Interviewer: What surface does this nanobody cover? The target is a Pseudomonas plasmid stabilization system family protein: MPQIELSEKADSDLEAIHEHYAGLMGHQRADEVVSTILESIEQLATFTGMGRPSQAPDVRELVLTRYPFLVSYVVRSQVVFIVRVLHERNERLNTPKIPDQFS

The starting nanobody is: EVQLLESGGGLVQPGGSLRLSCAASGFRFINYFDSWVRQAPGKGPEWVSGIIAYNGKTYYADSVKGRFTISRDNSKNTLYLQMNSLRAEDTAVYYCARERVFRSADSRTYRGQGTLVTVSS

Designer: It covers two helices and a neighboring strand, where acidic side chains surround hydrophobic ones. Numbering runs sequentially along each chain, without an antibody scheme. All structures and binding outcomes here are computed, not measured.

Interviewer: What happens with Y54R and F102W together?

Designer: The variant is predicted to bind far more weakly, so neither is kept. Originally, binder Tyr54 in CDR2 lies against target Ser35, Leu38 and Glu39, while binder Phe102 in CDR3 meets target Ile4, Leu6, Leu38, Ile41 and Glu42. The variant has no reliable placement, and the two effects cannot be separated here.

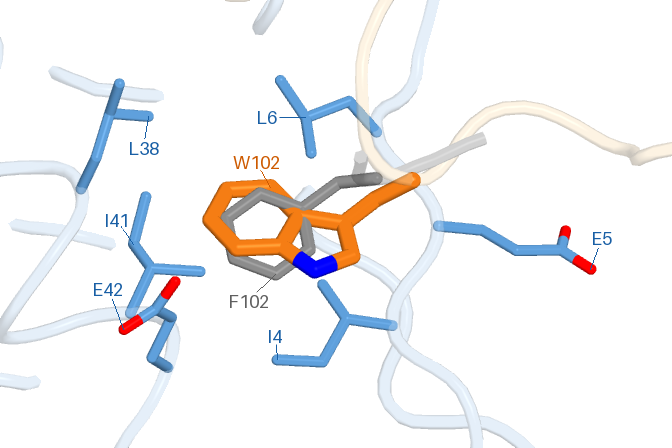
F102W near target Ile4, Leu6, Leu38 and Ile41, with the old side chain gray, the new one orange and target residues blue. Only one of the repeated predictions is pictured each time, with dashes for its possible hydrogen bonds; the text follows the consensus of the predictions, so the two can differ.

Interviewer: And I30L, in CDR1?

Designer: It is predicted to boost binding greatly, giving the best design so far. Isoleucine touches target Asp31 and Ser35; leucine touches Asp31 and Val34. Binder Arg103 gains a backbone hydrogen bond to target Ile4, though binder Phe27 and Phe29 lose contact with target Glu15 and Val34, respectively. Branching farther from the backbone may let leucine fit this helix better.

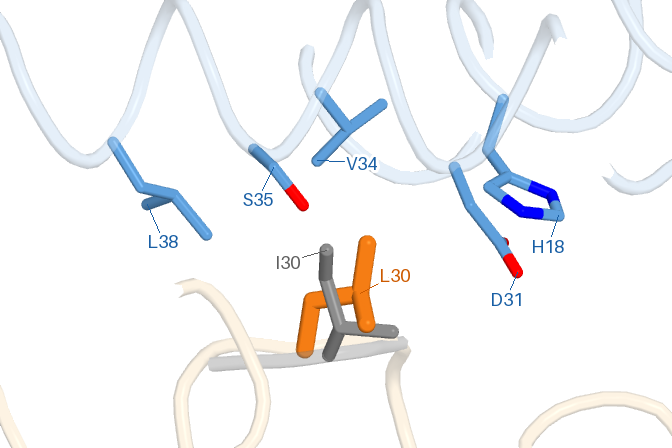
I30L beside target Asp31, Val34 and Ser35.

Interviewer: What about adding R28N and L30H?

Designer: Together they are predicted to diminish binding, and both are dropped. Binder position 28 has no stable contact either way. Histidine keeps leucine's partners and adds a hydrogen bond to target Asp31, so the contacts don't explain the loss.

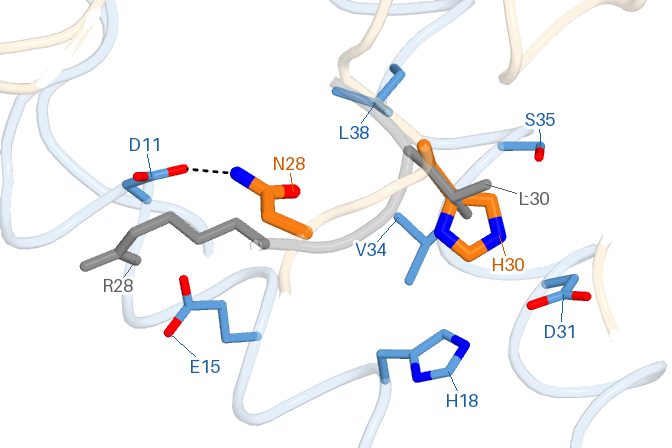
L30H and R28N, with target Asp31, Val34 and Ser35.

Interviewer: How does N31V fare?

Designer: Predicted binding is about the same, so binder Asn31 stays. Both side chains rest against target Leu38, suggesting that this CDR1 contact gains little from being more hydrophobic.

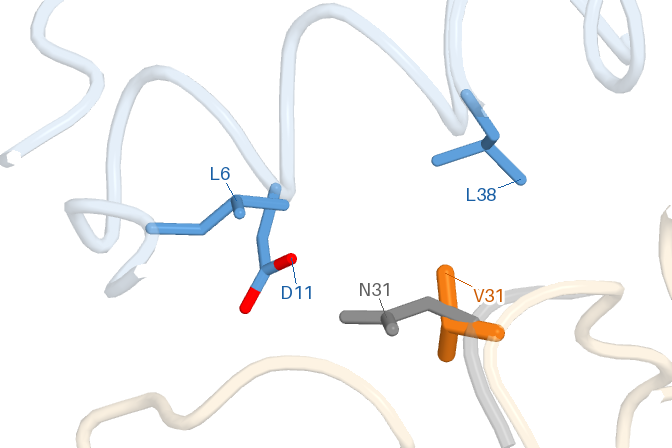
N31V near target Leu38.

Interviewer: And F102L?

Designer: This variant is predicted to bind more weakly and is set aside. Binder Phe102 here spans target Ile4, Leu38, Ile41 and Glu42, whereas leucine reaches only Leu6. It is probably too small to fill the space between strand and helix.

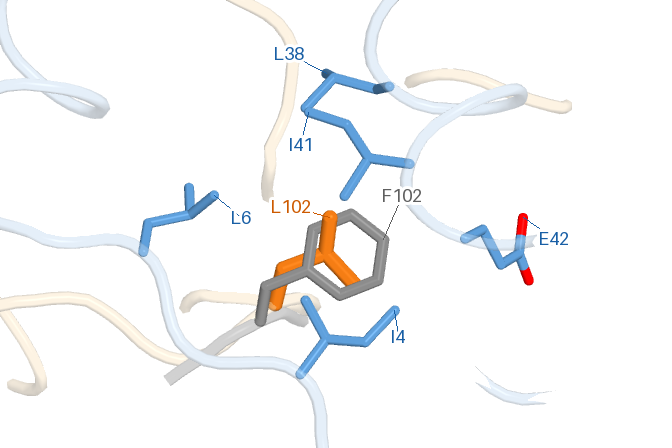
F102L among target Ile4, Leu6, Leu38, Ile41 and Glu42.

Interviewer: What do A105P and D106S do in CDR3?

Designer: They are predicted to boost binding, and join I30L in the best design so far. Alanine only grazes target Leu6, and aspartate has no lasting partner. Now proline sits against target Glu8, which serine hydrogen-bonds through both backbone and side chain. Binder Ser104 also settles against target Leu6 and Asp11, though binder Arg103 loses its bond to target Ile4. Proline may stiffen the loop, and removing a negative charge may suit this acidic patch, but neither replacement can be credited alone.

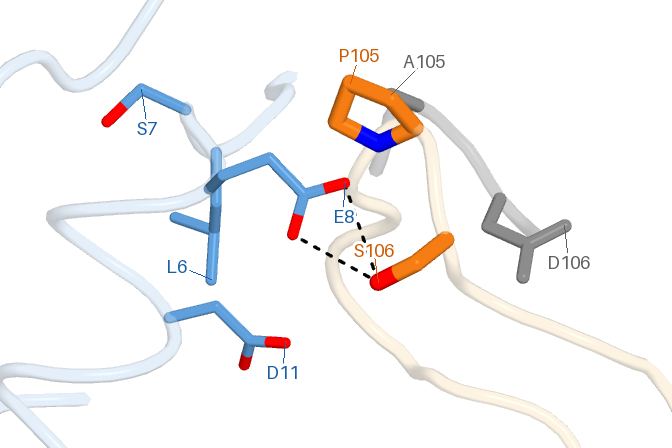
A105P and D106S beside target Leu6, Glu8 and Asp11.

Interviewer: How about F29K with Y54V?

Designer: The pair is predicted to diminish binding sharply and is discarded. Beforehand, binder Phe29 in CDR1 covers target Leu14, Glu15 and His18, while binder Tyr54 lies along the other helix. Afterward, no dependable arrangement emerges. Losing aromatic surface at either position could be responsible.

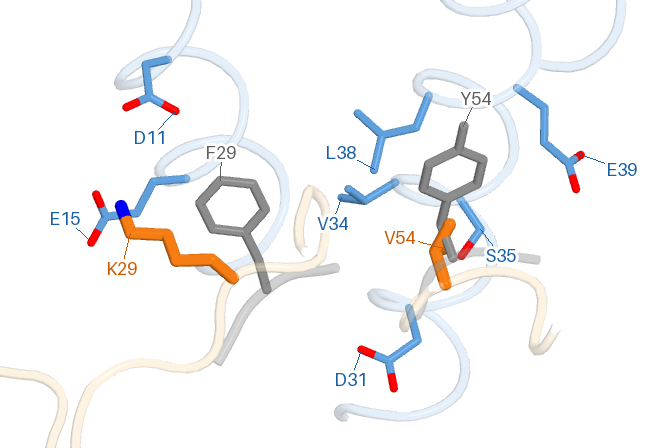
Y54V and F29K overlaid on the earlier design's pose, with target Glu15, Val34, Ser35 and Leu38.

Interviewer: And L30N with S104M?

Designer: That variant is predicted to bind more weakly, so neither carries forward. Asparagine trades leucine's packing against target Asp31 and Ser35 for hydrogen bonds. Methionine adds contact with target Glu8 but loses serine's hydrogen bond to target Asp11. That loss, or the cost of stripping water from asparagine, might explain the result.

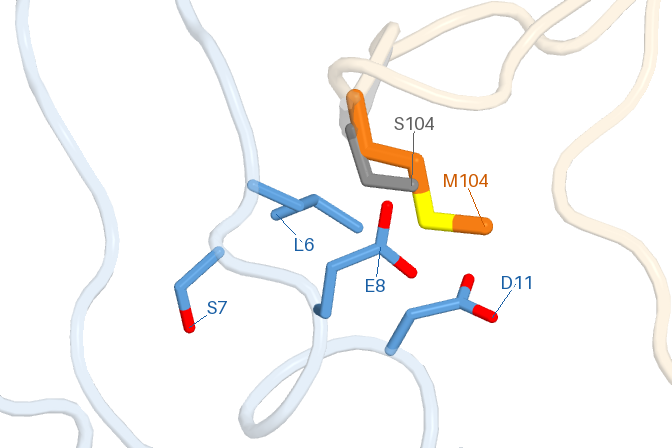
S104M near target Leu6, Glu8 and Asp11.

Interviewer: What does Y54F do?

Designer: It leaves predicted binding essentially unchanged, and tyrosine stays. Phenylalanine loses the hydrogen bond to target Glu42 but keeps the backbone bond to Ser35 and the packing along Ser35, Leu38, Glu39 and Glu42. The ring seems to matter more than the hydroxyl.

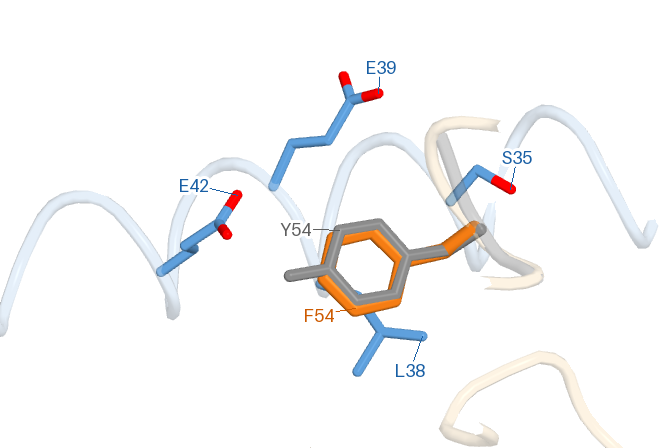
Y54F against target Ser35, Leu38, Glu39 and Glu42.

Interviewer: And R100Q, in CDR3?

Designer: Little change in binding is predicted, so arginine remains. Binder Arg100 forms a salt bridge with target Asp11, which glutamine merely brushes. The bridge apparently adds little, perhaps because water competes for both charges.

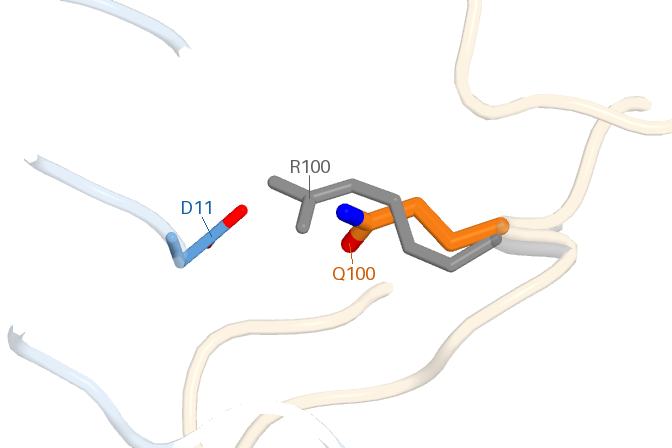
R100Q beside target Asp11.

Interviewer: What about S106N?

Designer: Modelled binding holds roughly level, and serine is retained. Its hydrogen bonds to target Glu8 give way to faint contact with Glu8 and Asp11. Those bonds therefore seem unlikely to be the main reason for the earlier paired gain.

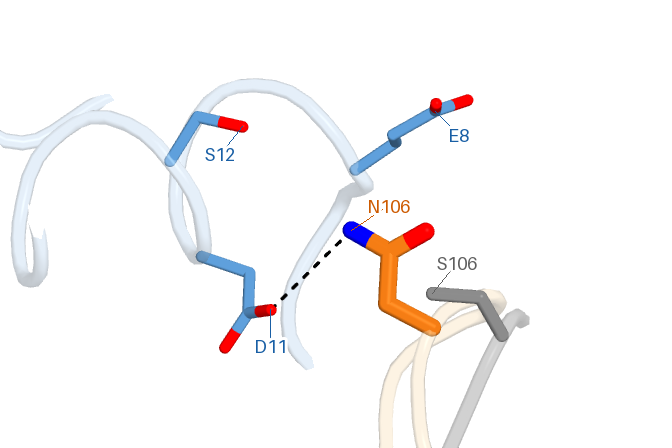
S106N near target Glu8 and Asp11.

Interviewer: How does F27Y, in CDR1, compare?

Designer: It is predicted to bind about as tightly, and is not adopted. Phenylalanine touches target Glu15; tyrosine instead meets target His18 and Glu19, hydrogen-bonding to the former and to the latter's backbone. This looks like an even exchange.

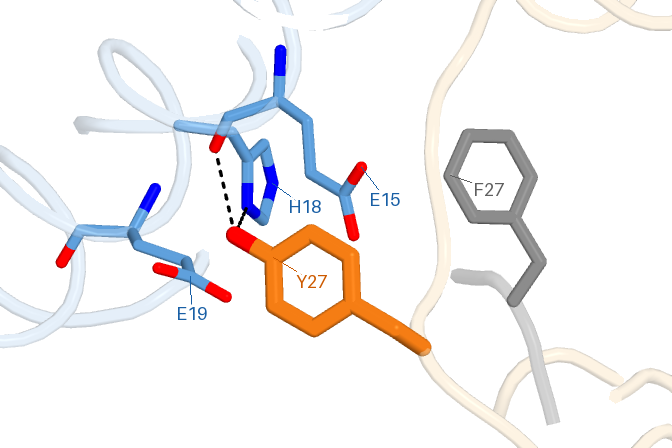
F27Y with target Glu15, His18 and Glu19.

Interviewer: And Y54D?

Designer: The variant is predicted to bind far more weakly, so tyrosine stays. No trustworthy pose remains to inspect. Aspartate plausibly both forfeits the ring's cover of target Leu38 and brings a repelling charge toward target Glu39 and Glu42.

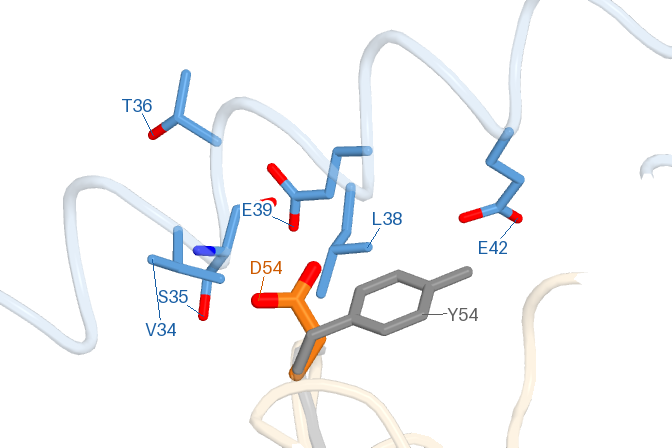
Y54D overlaid on the earlier design's pose, near target Leu38, Glu39 and Glu42.

Interviewer: What happens with S104K?

Designer: Predicted binding hardly moves, and serine is kept. Serine touches target Leu6 and hydrogen-bonds to Asp11; lysine keeps both neighbors and forms salt bridges with target Glu8 and Asp11. Immobilizing and dehydrating a long charged side chain may cancel the attraction.

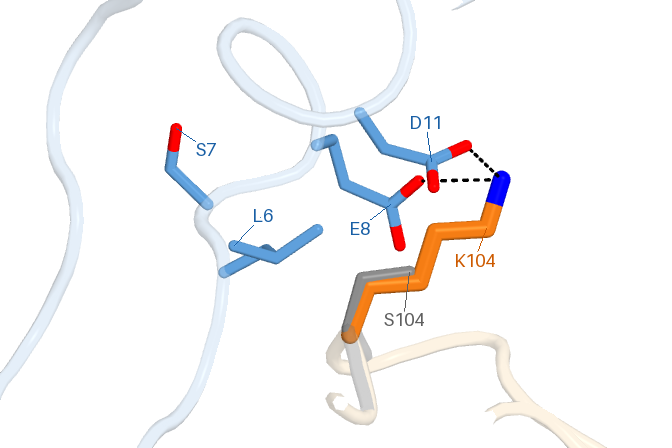
S104K beside target Leu6, Glu8 and Asp11.

Interviewer: And F102W by itself?

Designer: It is predicted to diminish binding, so phenylalanine remains. Tryptophan keeps most of the packing but loses target Leu6, and binder Ser106 loses a hydrogen bond to target Glu8. The larger ring may nudge the loop out of place.

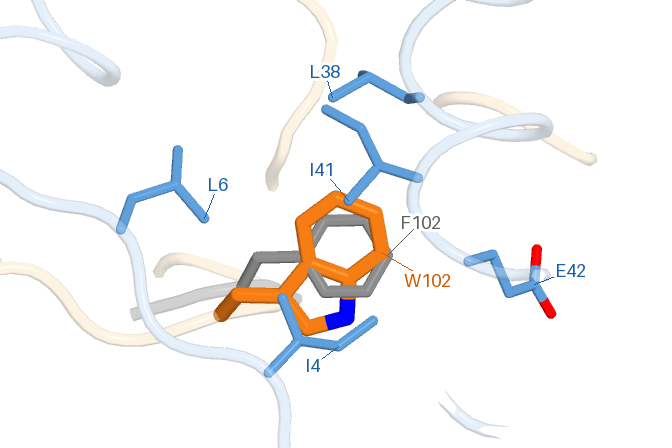
F102W among target Ile4, Leu6, Leu38, Ile41 and Glu42.

Interviewer: What about F29Y?

Designer: This variant is predicted to bind more tightly and becomes the best design so far. Tyrosine preserves phenylalanine's contacts with target Leu14, Glu15 and His18, reaches Val34, and hydrogen-bonds to Asp11. It probably helps by adding a polar anchor without sacrificing the ring's packing.

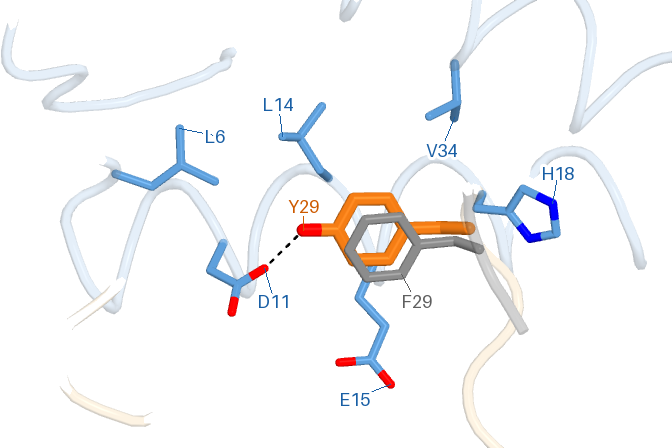
F29Y with target Asp11, Leu14, Glu15, His18 and Val34.

Interviewer: Which design ranks best overall?

Designer: The one carrying F29Y, I30L, A105P and D106S, predicted to bind far more tightly than the start: EVQLLESGGGLVQPGGSLRLSCAASGFRYLNYFDSWVRQAPGKGPEWVSGIIAYNGKTYYADSVKGRFTISRDNSKNTLYLQMNSLRAEDTAVYYCARERVFRSPSSRTYRGQGTLVTVSS

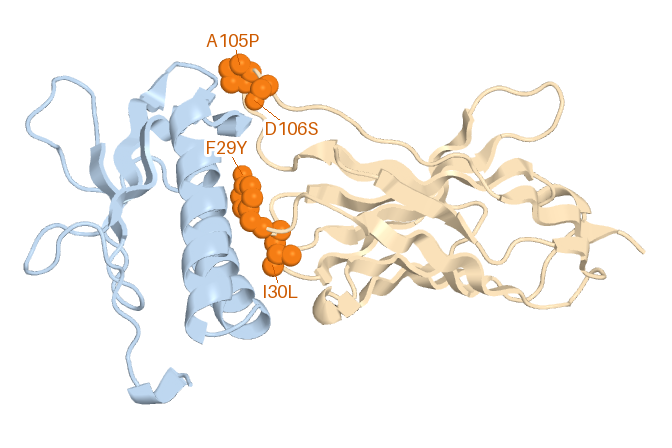
The whole final complex, with the target pale blue, the binder pale orange and side chains differing from the start as orange spheres.

Interviewer: So what does this target want from a binder?

Designer: The predictions favor well-fitted side chains over its hydrophobic patches. On the binder, that means tyrosine at 29, reaching target Asp11; leucine at 30, against the helix; tyrosine or phenylalanine at 54, over target Leu38; and phenylalanine at 102, between strand and helix. They also favor proline at 105 paired with a neutral polar residue at 106, near target Glu8.

They argue against aspartate at binder position 54, and against shrinking 102 to leucine or enlarging it to tryptophan. Polar residues at 30, lysine at 29, and arginine or valine at 54 are suspect, though seen only in paired replacements. Binder positions 27, 31, 100 and 104 tolerate the single replacements tried. Even on this acidic surface, extra salt bridges or hydrogen bonds do not reliably boost predicted binding.